Client: The target is the chromosome replication initiation inhibitor protein from Vibrionaceae.

Target sequence: MTNQEHVRPVSMSIATNADSLATWLLPALDKVMKSRQVELNLVIYGESRTLDKLKNGEVVGAISLEPQPITGCSAEYLGQMEYLCVASPEFYQKYFAKGVTPRSLIKAPAVSYDQYDELHNKFLWDYFAVPRDKVINHTVGSSEAFVRLALSGAAYCLIPRLQIISELESGALINMTPDFMLSYPIFWHHWQLETGVLLEISEAITAYAKSVLPQ

Starting minibinder: DREIRREIREIARRIAVLLRNLRVVLFNLKNSGDDDDDDDRDEDEYFARQLRRNIPRLERRFIRLARQLQ

Consultant: All structures and effects discussed here are computed predictions, plausible but untested by experiment.

Client: What does N21D+V25S+D44N do to the binder? N21 packs against target P102 and F128 and hydrogen-bonds to the Y127 backbone, V25 grazes P102, and D44 pairs with R103.

Consultant: It is expected to hurt badly, and the starting design remains the baseline. The model cannot place the binder reliably. Aspartate cannot donate asparagine's hydrogen bond, and N44 lacks the charge for a salt bridge, so either could contribute.

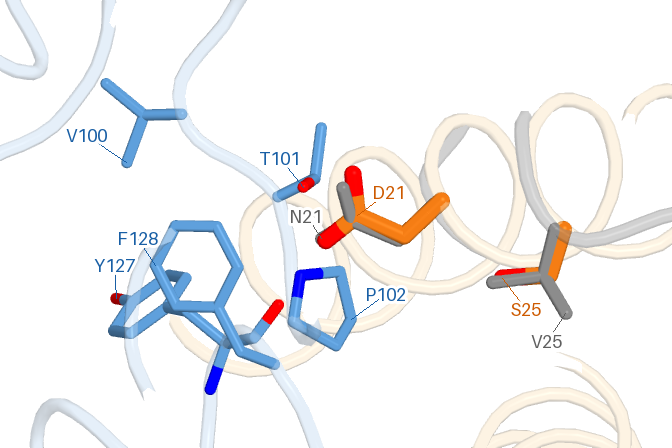
N21D+V25S overlaid on the baseline pose near target P102, Y127 and F128, with old side chains gray, new ones orange and target residues blue. These views use one predicted model apiece and draw its polar contacts as dashes; the text follows the consensus of the predictions, so the two can differ.

Client: What about R20Q+Y46F? R20 forms a salt bridge with target D179, and Y46 rests on P131 and K134.

Consultant: The modelled interaction gets stronger, making this the baseline. Q20 gives up the bridge, F46 keeps the packing, and binder E43 now pairs with K134. That patch may prefer a ring without a hydroxyl, though the replacements are not separated.

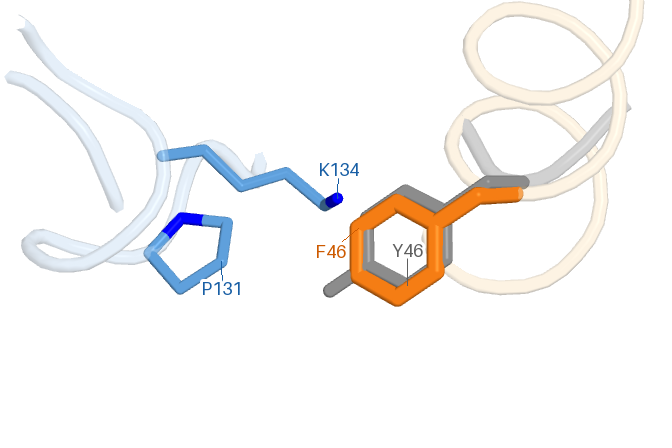
Y46F beside target P131 and K134.

Client: And L58K alone? L58 has no lasting contact with the target.

Consultant: It is predicted to stabilize the complex and is carried forward. K58 lies against target D126 and forms a salt bridge. Contacts shift elsewhere too, but the likely gain is a positive charge within reach of that acid.

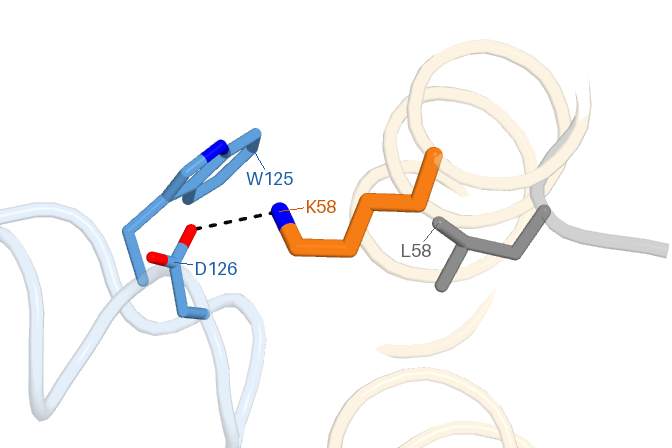
L58K near target W125 and D126.

Client: How does R6K+V17A+E43A+L51Y fare? R6 touches target Q80, V17 sits on Y127 and F180, E43 meets R103 and I106, and L51 covers A129.

Consultant: It is much less likely to bind, by the model, and is dropped. Y51 reaches P102 and hydrogen-bonds to the F128 backbone, but K6 loses contact, A43 loses its salt bridge to R103, and A17 offers the same rings less surface. Those losses may outweigh the additions, or tyrosine may fit poorly.

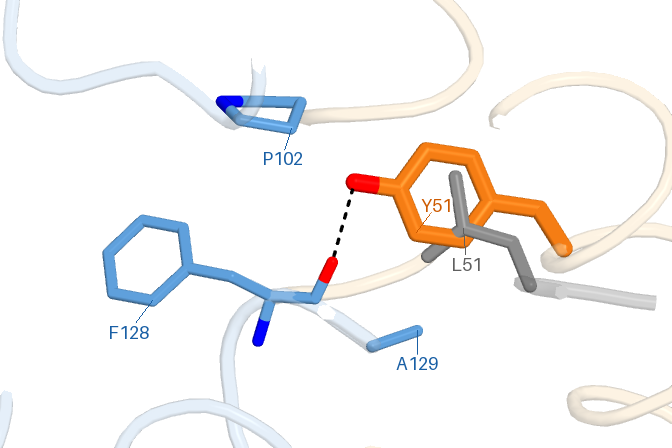
L51Y among target P102, F128 and A129.

Client: What happens with N54I? N54 packs on target W125 and hydrogen-bonds to its backbone.

Consultant: The modelled interaction gets weaker, so the baseline keeps N54. Isoleucine still touches the tryptophan but cannot make the hydrogen bond, suggesting that nonpolar packing alone serves this spot less well.

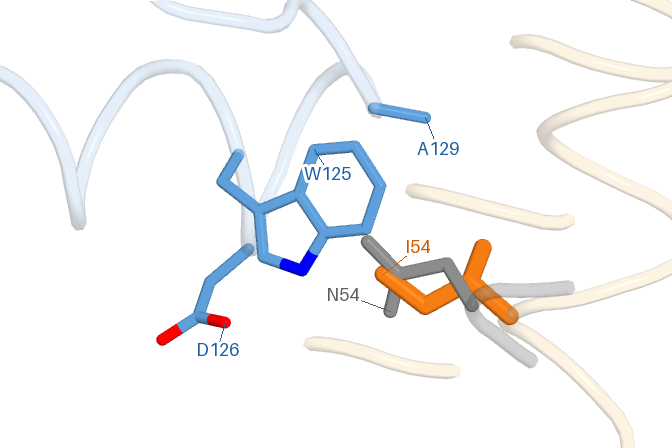
N54I near target W125, D126 and A129.

Client: Take V17N+L18F+F47L+N54D. V17 contacts target Y127 and F180, L18 spans D126 to A129, F47 meets P102, R103 and I106, and N54 bonds to W125.

Consultant: This is predicted to destabilize the complex severely, leaving no dependable pose, and is discarded. Plausible causes are a polar N17 against aromatic rings and a negative D54 near target D126.

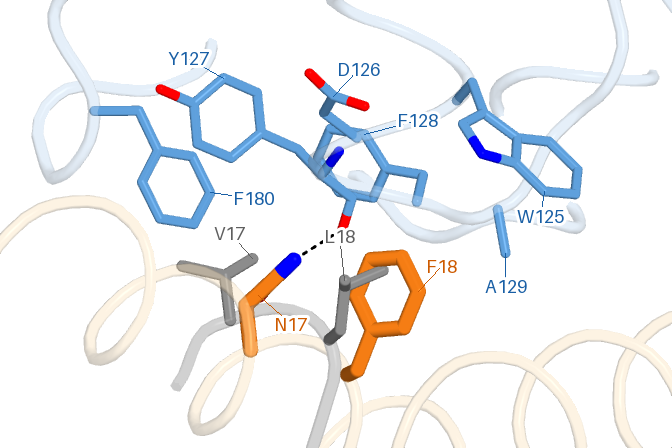
L18F+V17N beside target Y127, F128 and F180.

Client: What of R13T+R14Q+Q20R? R13 touches target F180 and bonds to the D179 backbone. R14 packs on D126 and Y127, pairing with D126 but lying near positive K122. Q20 has no steady partner.

Consultant: It is expected to help and becomes the baseline. T13 only brushes Y127 and F180, Q14 keeps its packing, and R20 restores the bridge to D179. Binder E10 also pairs with K122. Relief of repulsion near K122 and the restored bridge could both contribute.

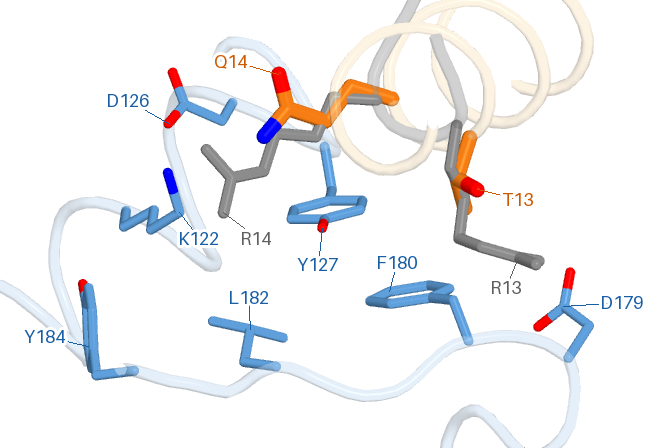
R14Q+R13T near target K122, D126, Y127 and F180.

Client: And N21F+V24A+F47Y+L51I? N21 bonds to the target's Y127 backbone, V24 grazes T101, F47 lies on P102, I106 and V130, and L51 covers A129.

Consultant: The modelled interaction gets far weaker, and the baseline stands. F21 packs on T101, P102 and F128 without the hydrogen bond, Y47 retains only P102, A24 loses contact, and I51 hardly reaches A129. The fit probably suffers in several places.

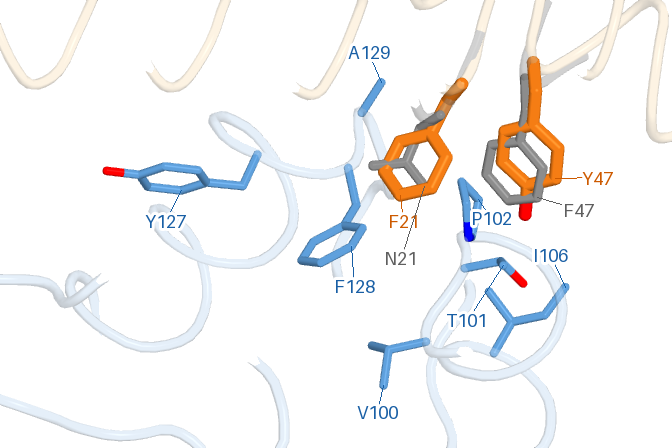
N21F+F47Y near target P102, I106, Y127 and F128.

Client: How about T13I+D37G+E43D+F47L? T13 brushes target Y127 and F180, loop residue D37 has no regular contact, E43 touches I106, and F47 meets P102, I106 and V130.

Consultant: It is expected to make little difference and is not adopted. I13 packs on F180, D43 pairs with K134, and G37 stays clear. L47 keeps P102 and I106 but loses V130. Leucine seems tolerable there, although gains and losses may be cancelling.

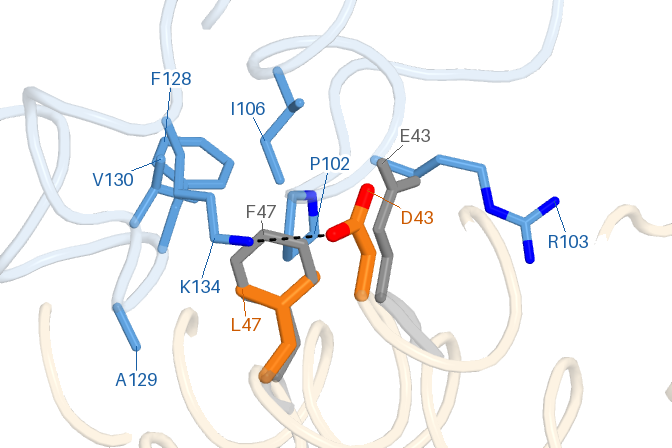
F47L+E43D near target P102, I106, V130 and K134.

Client: What does L51W+N54Y do? L51 rests on target A129, and N54 on W125.

Consultant: The design is far less likely to bind, by the model, so neither replacement stays. No convincing pose emerges. Bulky rings on neighboring helical turns may crowd the target, but that is a guess.

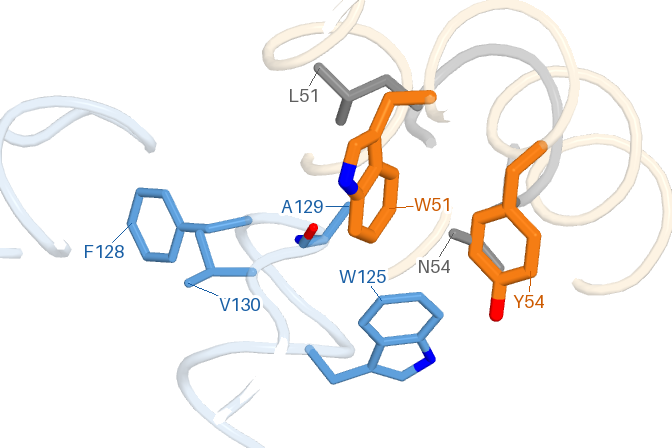
N54Y+L51W overlaid on the baseline pose near target W125 and A129.

Client: And F46W+F47M? F46 lies on target P131 and K134, and F47 on P102, I106 and V130.

Consultant: This is expected to hurt and is set aside. W46 keeps the same partners, while M47 holds only P102. Binder E43 also leaves I106, and D40 loses its bridge to K107, suggesting that the second helix sits less snugly.

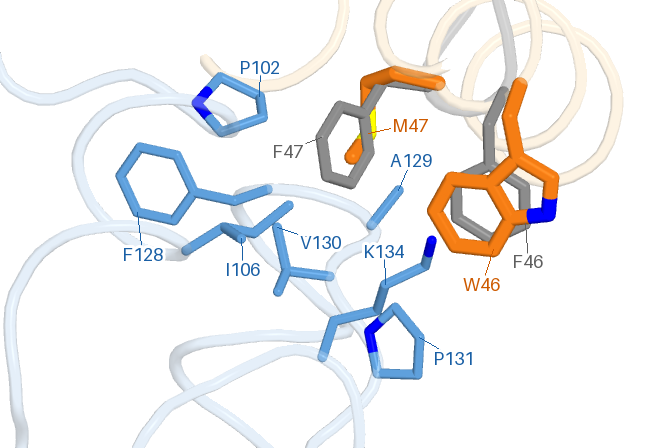
F47M+F46W near target P102, I106, P131 and K134.

Client: What about N21H+F46Y+K58V? N21 bonds to the target's Y127 backbone, F46 touches P131 and K134, and K58 pairs with D126.

Consultant: The complex is predicted to be strongly destabilized, so the baseline holds. H21 packs on P102 and F128 but misses the hydrogen bond, V58 loses D126, and Y46 keeps its contacts. The missing polar links are the likeliest explanation.

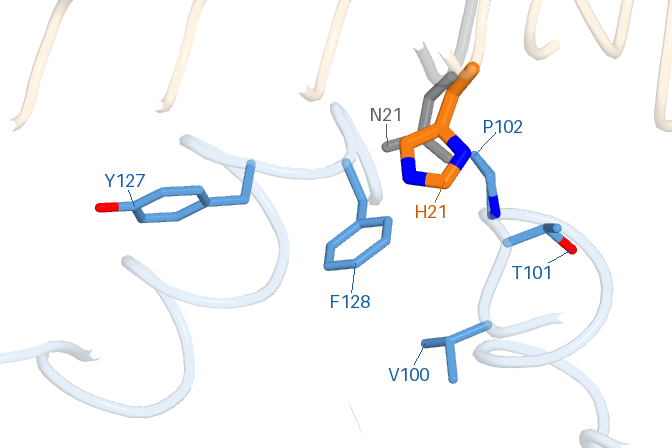
N21H beside target P102, Y127 and F128.

Client: Consider L18F+E43Y+F47W. L18 contacts target Y127 and F128, E43 touches I106, and F47 sits on P102, I106 and V130.

Consultant: The modelled interaction gets much weaker, and the design is dropped. F18 extends to D126 and A129, Y43 stays on I106, and W47 adds P131. However, binder F46 loses P131 and K134, and N21 loses its hydrogen bond. The added bulk may displace useful neighbors.

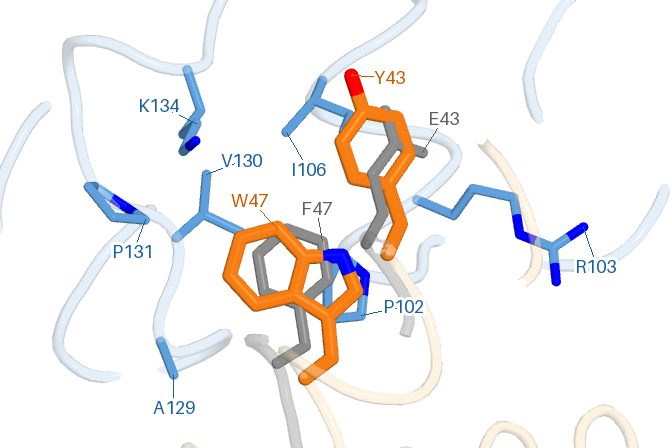
F47W+E43Y near target I106, V130, P131 and K134.

Client: What about V17M+L18F+E43D+N54R? V17 sits on target Y127 and F180, L18 on Y127 and F128, E43 on I106, and N54 on W125.

Consultant: It is more likely to bind, by the model, and becomes the baseline. M17 adds F128, F18 spans D126 to A129, and D43 pairs with K134. R54 packs on W125, bonds to its backbone and takes over the D126 salt bridge from binder K58. Fuller packing and matched charges probably share the credit. Evidently F18, present in earlier poor designs, can be accommodated.

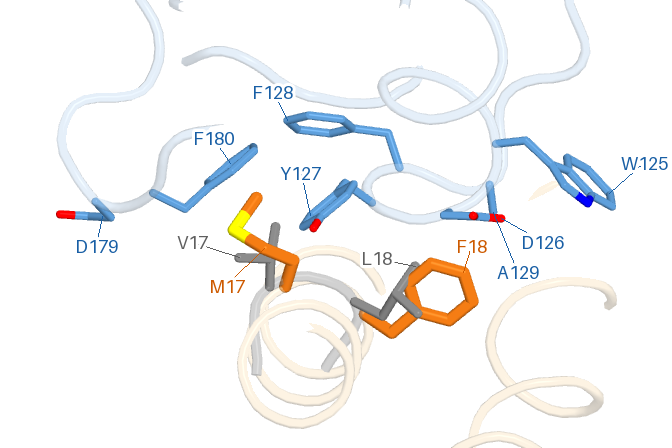
L18F+V17M beside target D126, Y127, F128, A129 and F180.

Client: And M17A+F18L+E45Q? M17 touches target Y127, F128 and F180, F18 covers D126 to A129, and E45 has no lasting contact.

Consultant: It is predicted to destabilize the complex and is not kept. A17 loses F128, L18 loses D126 and A129, and Q45 remains unengaged. Binder R20 also parts from D179. The smaller side chains probably leave the aromatic patch underfilled.

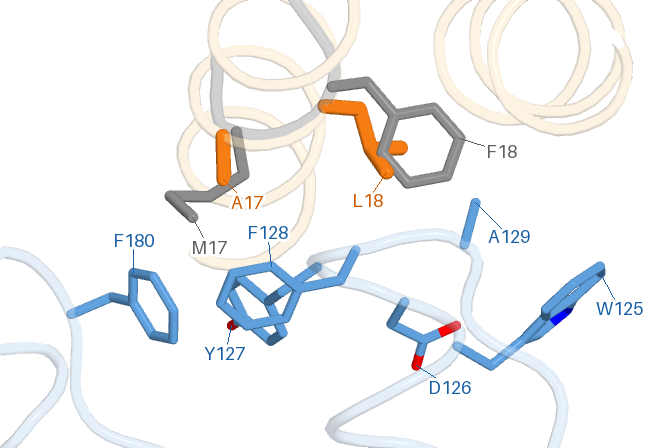
F18L+M17A near target Y127, F128, A129 and F180.

Client: How does M17A+N21Y+Q50S fare? M17 lies on target Y127, F128 and F180, N21 bonds to the Y127 backbone, and Q50 touches W125.

Consultant: It is expected to hurt greatly, so the baseline is unchanged. The model finds no trustworthy arrangement. Reduced packing combined with a large ring in place of the bonding asparagine could explain that.

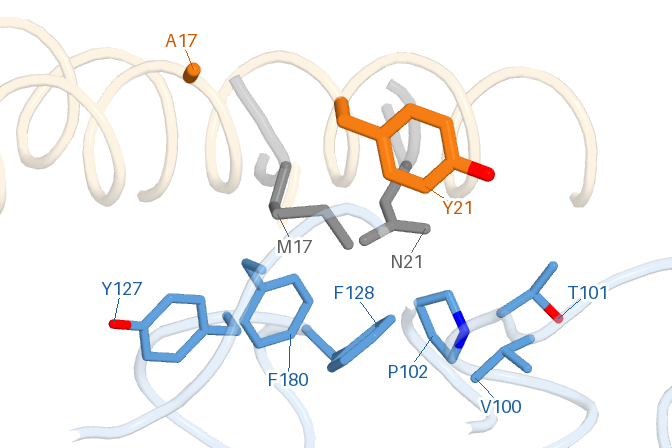
N21Y+M17A overlaid on the baseline pose near target P102, Y127, F128 and F180.

Client: What of R6Y+F46Y+K58Y? R6 skims target Q80, S183 and P185, F46 rests on P131 and K134, and K58 bonds to the D126 backbone.

Consultant: The modelled interaction gets weaker, and the tyrosines are not retained. Y6 hydrogen-bonds to the S183 backbone, Y58 bonds to D126, and Y46 packs as before. Those contacts do not explain the decline, but binder N21 loses its bond to Y127, which might.

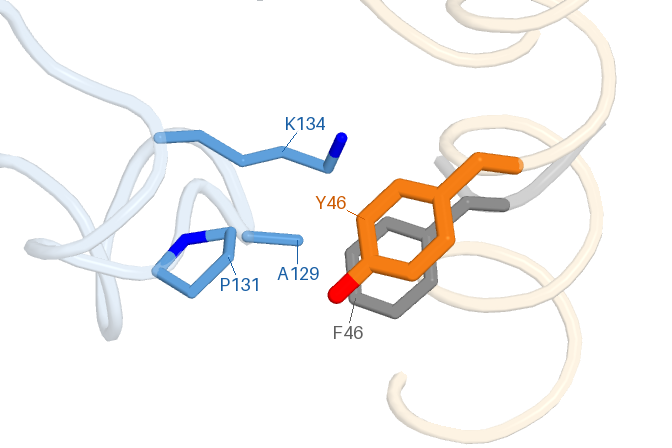
F46Y near target A129, P131 and K134.

Client: And E10T+F18L+E59Q? E10 pairs with target K122, F18 covers D126 to A129, and E59 has no steady partner.

Consultant: Predicted stability is essentially unchanged, and the baseline stays. T10 merely grazes Y127, L18 keeps Y127 and F128, and Q59 stays clear, while binder K58 regains its D126 bridge. Neither E10 nor F18 looks essential, which points toward M17A in the earlier M17A+F18L+E45Q decline, without isolating it.

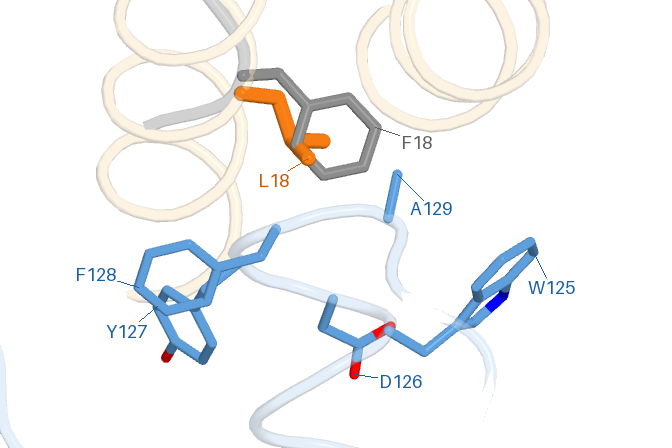
F18L beside target D126, Y127, F128 and A129.

Client: Which design is best overall?

Consultant: The one reached with V17M+L18F+E43D+N54R, which also carries R13T+R14Q+Y46F+L58K. It has a confidently modelled interface and is far more likely to bind than the start, by the model.

Its sequence is: DREIRREIREIATQIAMFLRNLRVVLFNLKNSGDDDDDDDRDDDEFFARQLRRRIPRKERRFIRLARQLQ

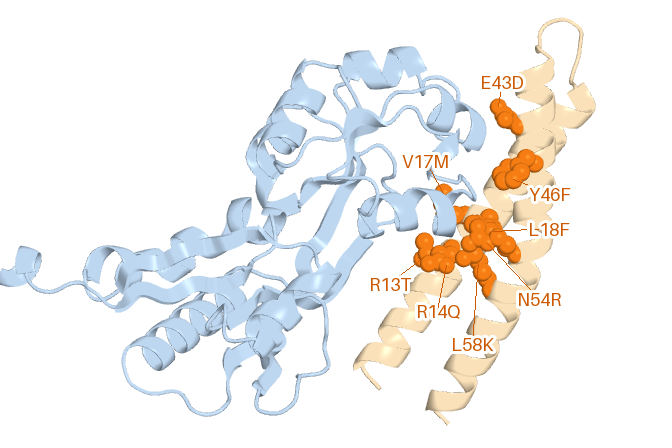
The whole final complex, with the target pale blue, the binder pale orange and side chains that differ from the start as orange spheres.

Client: What does this target want from a binder?

Consultant: The predictions favor nonpolar cover for target Y127, F128 and F180, supplied by binder M17 and by phenylalanine or leucine at 18. They also favor N21 bonding to the Y127 backbone. Every design replacing it fares much worse, though always with other changes present.

On the binder's second helix, they favor F46 against target P131 and K134, F47 or perhaps leucine against P102 and I106, and L51 over A129. Position 54 appears to suit a hydrogen-bond donor beside W125, with arginine also reaching D126.

Around this core, the favored charges complement the target's: binder R54 and K58 near D126, R20 near D179, and D36, D40, D43 and D44 facing R103, K107 and K134. Neutral Q14 avoids a like charge beside target K122.

The predictions argue against isoleucine at binder position 54 and, less directly, against alanine or asparagine at 17, bulky rings at 21, 51 or 54, and rings larger than phenylalanine at 47. Extra contact seems worthwhile only when it preserves the neighboring packing and hydrogen bonds.